Side-chain swaps in a minibinder for a CRP-like cAMP-binding protein

The target, a CRP-like cAMP-binding protein from Actinopolymorpha (possibly one domain of it): MDSKEMAEFAGHPILNGLRDDLLASLAAHARTIRFPAETRIFDEGQVADRFWLVCDGQVALDLHVPGRGMLLVDTVSPGAVLGWSWLFPPYRWRFGATAAAPTRAMEIAAGPVRELAENDAEFGRATYQRLSEVAVGRLQATRLRLLDVDVEAAERPSSA

The starting binder, 74 residues long: SILAGYSREELKAIARILLPQIREMLAGLGERGMDGVSEALADVDDIERYVNADDAPVSELREVVRDLARVVFH

The site had two main parts. The binder's N-terminal loop and C-terminal end lay against target strands carrying L61, L63 and L71 to V76, while its three helices met the target helix running from Y128 to V149. Target loops added F88, R94 and F95. Nothing here was made or measured; all structures and outcomes were computed. Each mutant was compared with the working design, the best so far.

1. We began with M34R, D46E, Y50R and E60R. The old residues touched target Y128, Q129 and S132 (M34), R143 (D46), L146 and V149 (Y50), and R145 and V149 (E60). Predicted binding was about unchanged, so the starting binder stayed. New salt bridges to target D150 and E152 perhaps offset those that positions 46 and 60 gave up.

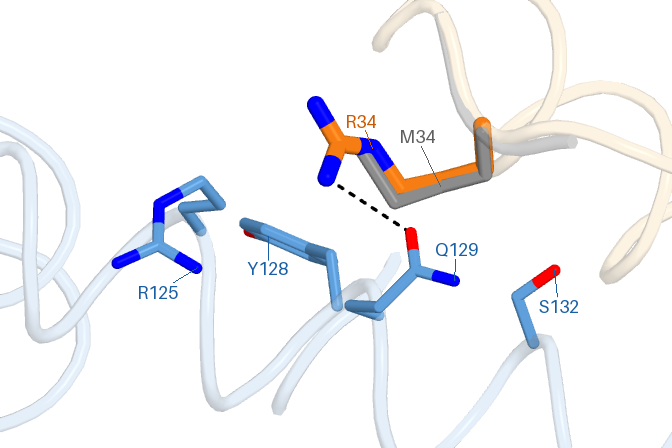
M34R beside target Y128, Q129 and S132, with the old side chain gray, the new one orange and the target blue. In every panel, a dashed line is a polar contact in that particular model; a bond that most other predictions lack is treated as absent in the text.

2. Next came E10D and M25R in helix 1, where E10 paired with target R68 and M25 lay against target F88. This mutant was predicted to strengthen binding and became the working design. Both contacts persisted, and binder L29 reached target L131. Arginine can stack on an aromatic ring, which may have helped, but neither swap was tried alone.

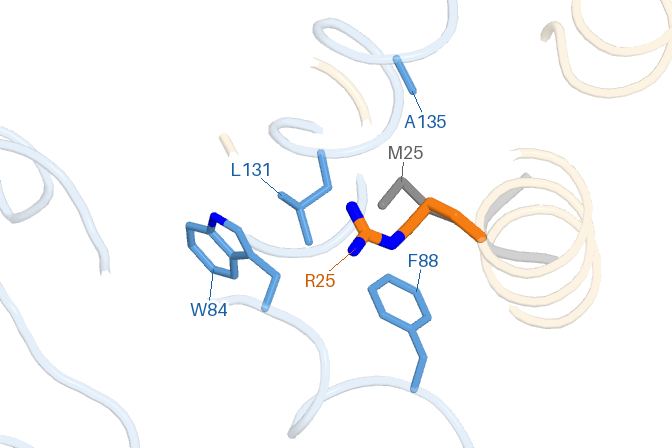
M25R with target W84, F88, L131 and A135.

3. L18F, R32Y, D35N and E60D changed residues touching target L63, Y128, S132 (faintly) and R145, respectively. Expected affinity hardly moved, and the swaps were dropped. The new rings added contacts with target V73, G124 and R125, possibly balancing the salt bridge that the shorter D60 no longer made.

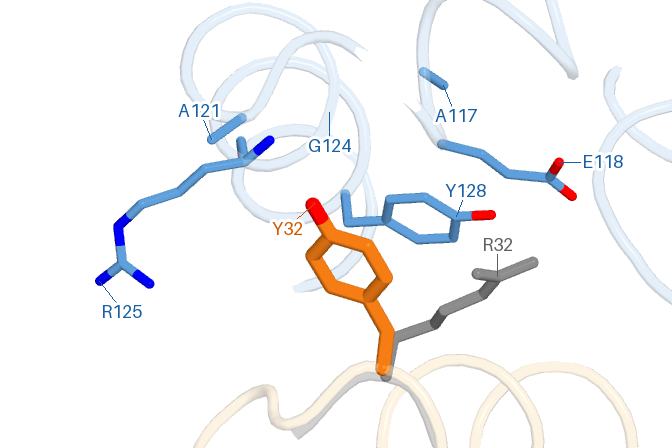
R32Y near target G124, R125 and Y128.

4. The next mutant combined G28F, A42R, V64T and R70H. G28 grazed target F88, A42 had no lasting partner, V64 met target L146, and R70 crowded the like charge of target R138. It was a better predicted binder, and all four swaps entered the working design. F28 nestled against target F88, P89 and Y128, T64 hydrogen-bonded to target R145, and H70 to R138; R42 made no stable contact. Aromatic packing and relief of repulsion were both plausible causes.

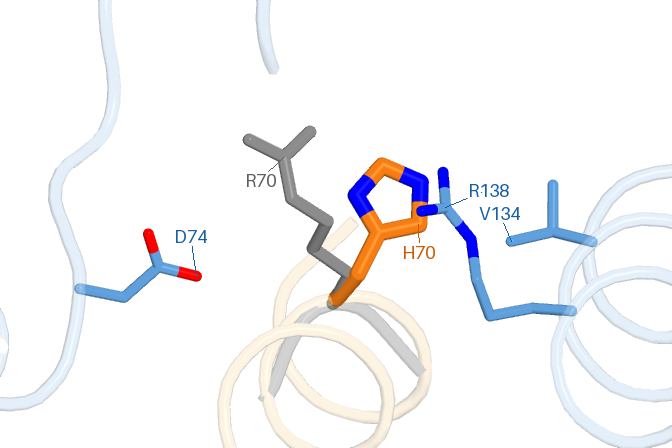
R70H with target D74, V134 and R138.

5. Y6Q, M34A, E60R and T64L followed. Y6 lay on target L71 and L72 and hydrogen-bonded to the L72 backbone, M34 covered target Y128, Q129 and S132, and E60 and T64 held target R145. The set was expected to reduce affinity and was discarded. Q6 kept only L71, A34 fell short of its neighbors, and both links to R145 vanished. Any of these losses could have contributed.

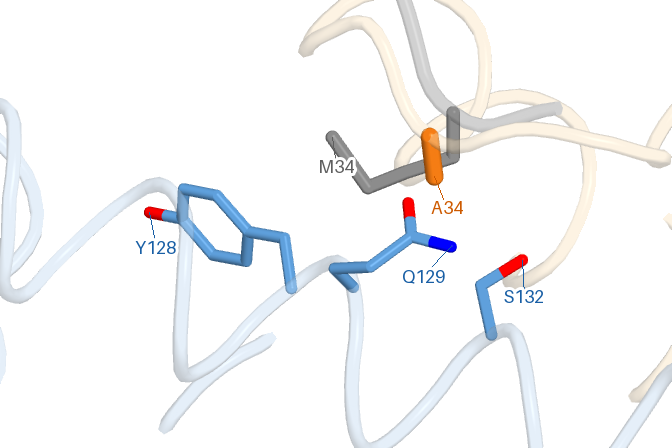
M34A opposite target Y128, Q129 and S132.

6. E24D and I47V each removed a carbon, from a salt bridge to target R94 and from packing against target L139, T142 and R143. The prediction was essentially level, and the working design stood. Both shorter side chains only brushed the target, suggesting that neither original contact was critical.

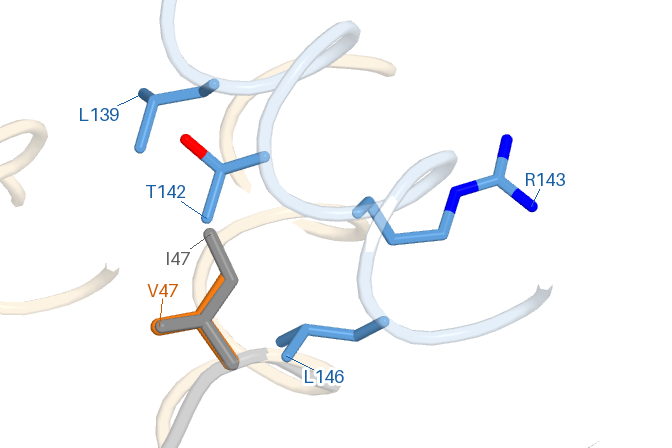
I47V with target L139, T142, R143 and L146.

7. In L18E with E63D, the leucine had rested on target L63, while the glutamate skimmed target R145. The pair was predicted to weaken binding and was not kept. E18 made little contact, and binder F73 lost target L61. A charge beside this hydrophobic patch was the likelier culprit, since D63 still just skimmed R145.

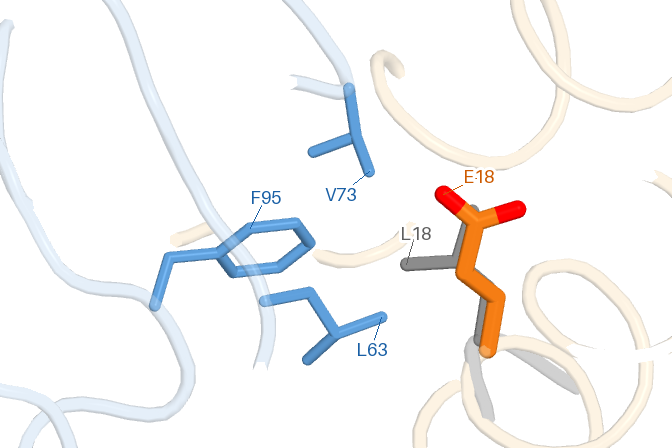
L18E near target L63, V73 and F95.

8. E24N, R32E, Y50A and E60G replaced residues touching target R94, Y128, L146 and R145, in that order. The mutant was neither a better nor a poorer predicted binder, so we moved on without it. N24 found the backbone of target P89, E32 and A50 kept their partners, and G60 let go. The salt bridges from positions 24 and 60 appeared dispensable.

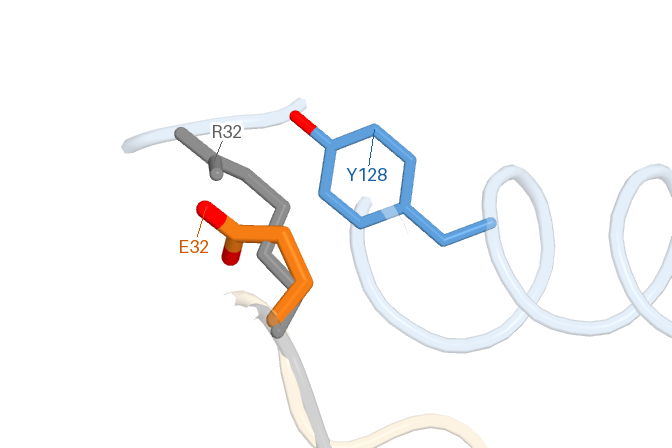
R32E beside target Y128.

9. I2V and R32K were conservative swaps: I2 lay along target L72, V73 and D74, and R32 against target Y128. Expected affinity stayed much the same, as did the working design. Both new residues preserved those contacts, probably because their chemistry was so similar.

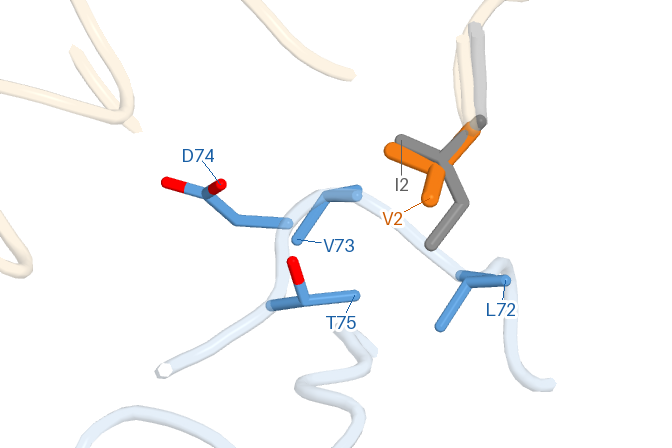
I2V along target L72, V73, D74 and T75.

10. Then came I2R, Q21D, R25V and D67Q. I2 lay on the target strand, Q21 hydrogen-bonded to the backbone of target R94, R25 met target F88, and D67 engaged target R138, T142 and R145. Binding was predicted to weaken, and none was adopted. R2 and V25 stayed in contact and D21 paired with R94, but Q67 kept only a hydrogen bond to R138. Losing an acid between two arginines may have been costly.

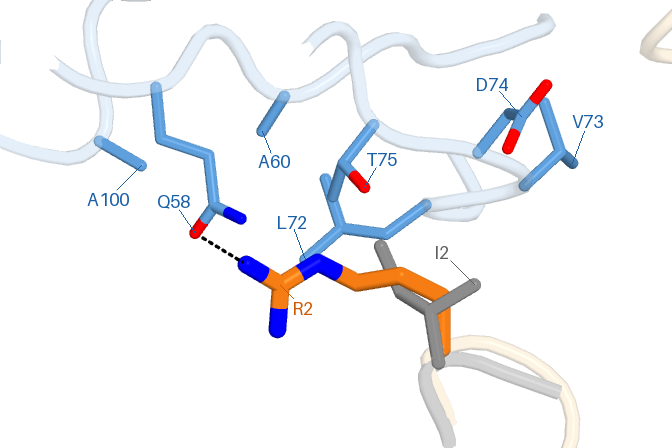
I2R along target L72, V73, D74 and T75.

11. I2L, R25F, E60K and D67T revisited the residues touching the target's L72 strand, F88, R145 and R138, respectively. This was a poorer predicted binder, also set aside. L2 kept its contacts and F25 added target L131 and A135, yet the salt bridges from positions 60 and 67 disappeared. Since E60 had seemed dispensable, suspicion fell on D67, though position 25 had again changed with it.

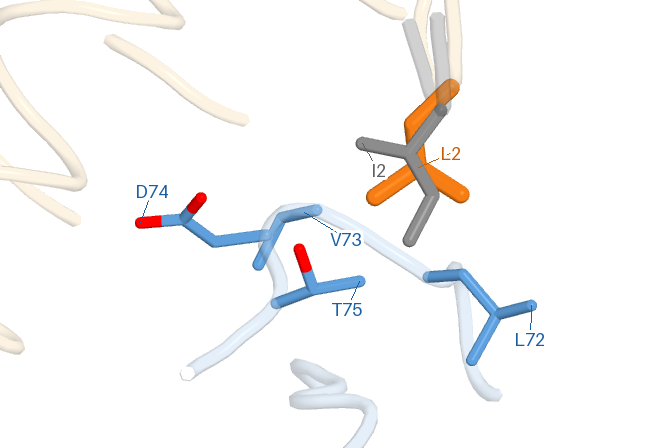
I2L with target L72, V73, D74 and T75.

12. L29V and E63Y altered a leucine touching target F88, Y128 and S132 and a glutamate at the edge of target R145. No real change in binding was predicted, and neither was retained. V29 held only S132, and Y63 remained marginal. Binder F28 may have covered the two aromatics well enough.

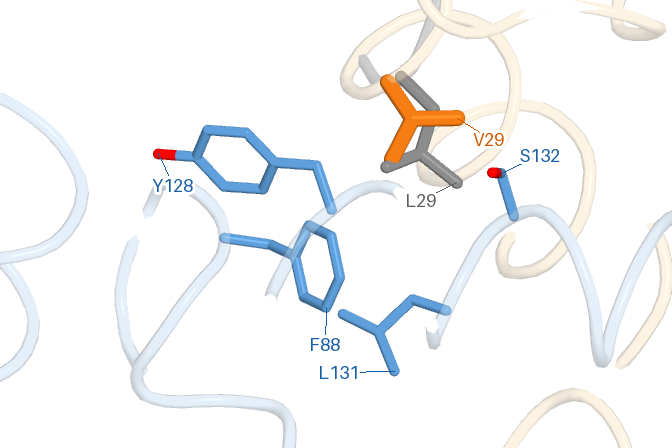
L29V with target F88, Y128, L131 and S132.

13. The next set was L3P, L68M, V71M and F73M. L3 touched target V73, L68 grazed target L139, V71 sat against target A135, R138 and L139, and F73 lay among target L61, V73, D74 and F95. These swaps were expected to reduce affinity sharply and were rejected. P3 shifted to target L72, binder I2 lost much of its hold, M68 made no stable contact, and M71 lost A135. M73 kept its neighbors, but flexible methionines may have fitted less snugly.

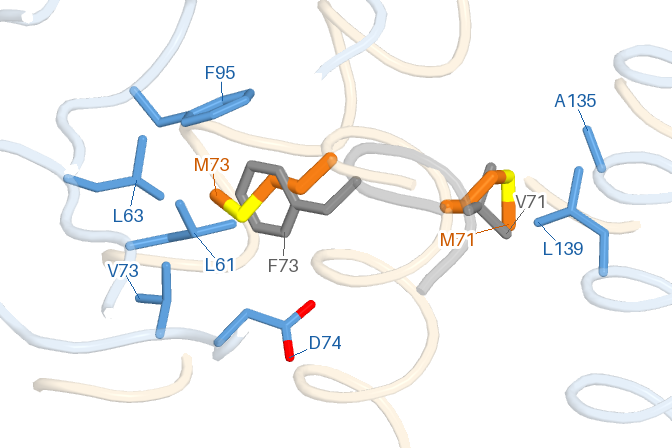
F73M and V71M among target L61, V73, F95, A135 and L139.

14. Q21D, R32A, M34E and H70R changed partners of target R94, Y128, the Y128 to S132 patch, and R138. Predicted binding weakened, so the working design stayed. D21 paired with R94 and E34 kept its contacts, but A32 lost Y128. With R70 restored, binder D67 no longer engaged R138, suggesting that arginine suited that spot less well than histidine.

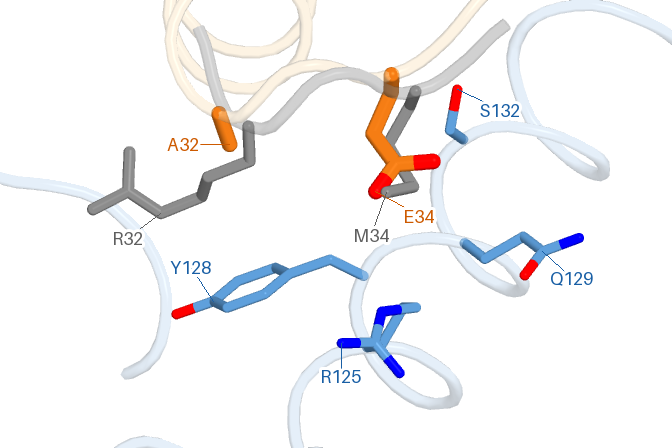
M34E and R32A near target Y128, Q129 and S132.

15. We then had L18F, Q21E, R32K and E63R, at residues touching target L63, R94, Y128 and, faintly, R145. Affinity was expected to be similar, and nothing was carried forward. F18 added target V73, K32 kept Y128, and E21 paired with R94, while R63 brought a like charge near R145. Gains and repulsion may have cancelled.

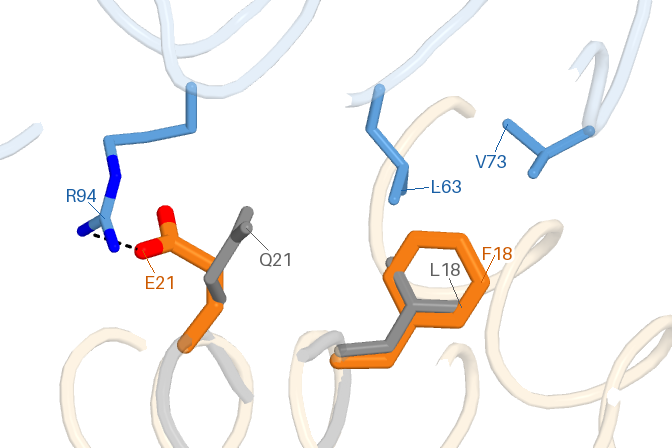
L18F and Q21E with target L63, V73 and R94.

16. L18F returned with E63D, replacing the leucine on target L63 and the glutamate skimming target R145. Predicted binding held steady, and the pair was left behind. F18 again reached target V73, and D63 stayed peripheral. Because E63D was tolerated here, L18E most likely explained the seventh mutant's decline.

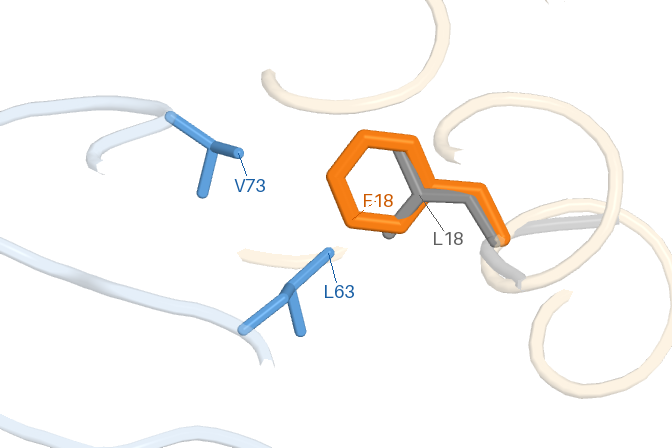
L18F against target L63 and V73.

17. I2Q, D67G, A69D and V71H came together. I2 lay on the target strand, D67 bridged target R138 and R145, A69 grazed target V73 and D74, and V71 met target A135, R138 and L139. The result was a far poorer predicted binder, and it was discarded. Q2 lost target L72 and V73, G67 formed no salt bridges, D69 faced the like charge of target D74, and H71 had no stable partner. Packing and charge matching probably both suffered.

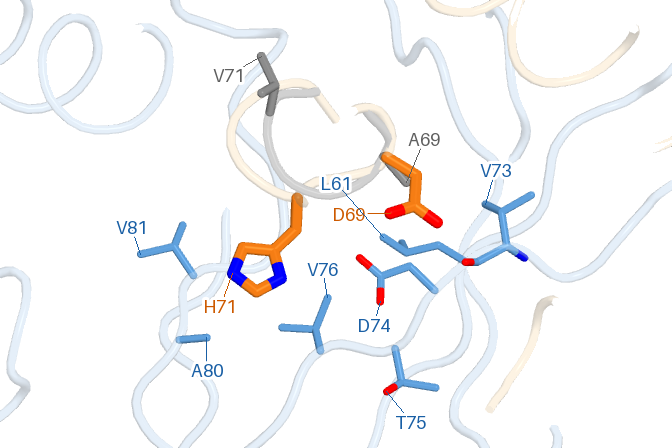
V71H and A69D near target L61, V73, D74 and V76, with the old binder laid onto the new pose.

18. I17L and D46E changed residues that touched target L63 and V65 and paired with target R143. They were predicted to leave binding about where it was, and were not adopted. Those interactions survived, suggesting that hydrophobicity and charge mattered more here than exact shape.

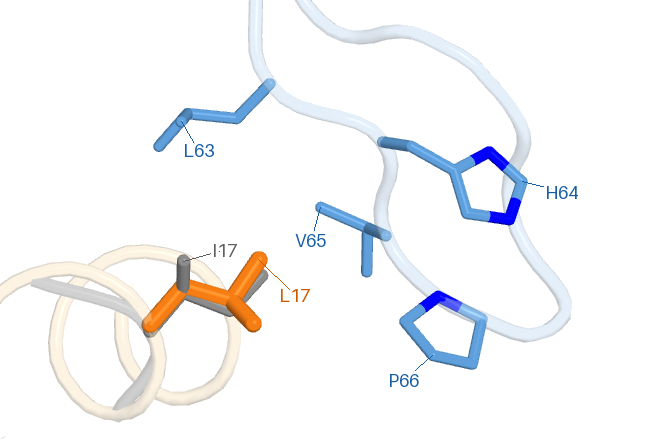
I17L beside target L63, H64, V65 and P66.

The best predicted binder was the fourth mutant, which carried E10D, M25R, G28F, A42R, V64T and R70H and improved on the start: SILAGYSREDLKAIARILLPQIRERLAFLGERGMDGVSEALRDVDDIERYVNADDAPVSELRETVRDLAHVVFH

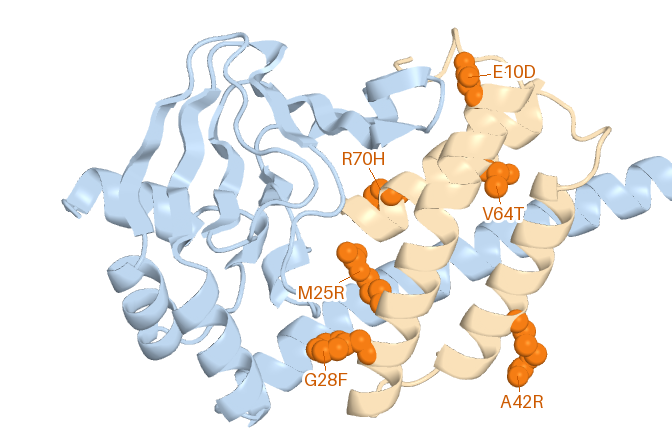
The final complex, with the target pale blue, the binder pale orange and side chains that differ from the start as orange spheres.

What did this target want? Most evidence came from grouped swaps, so single positions remained inferences. The predictions favored hydrophobic cover for the target strands, from binder I2, L3, Y6, I17, F73 and a leucine or phenylalanine at 18. They favored compact V71 against target A135 and L139, and R25 and F28 at target F88. For target R138 and R145, they favored acidic D67, flanked by the hydrogen-bonding T64 and H70. Binder positions 24, 32, 46, 50, 60 and 63 accepted some substitutions with little predicted effect.

The predictions argued against a charge at binder position 18, an acid facing target D74, and arginine at 70 beside target R138. Every mutant that replaced D67 was a poorer predicted binder, and both of the steepest predicted losses included a larger side chain in place of V71.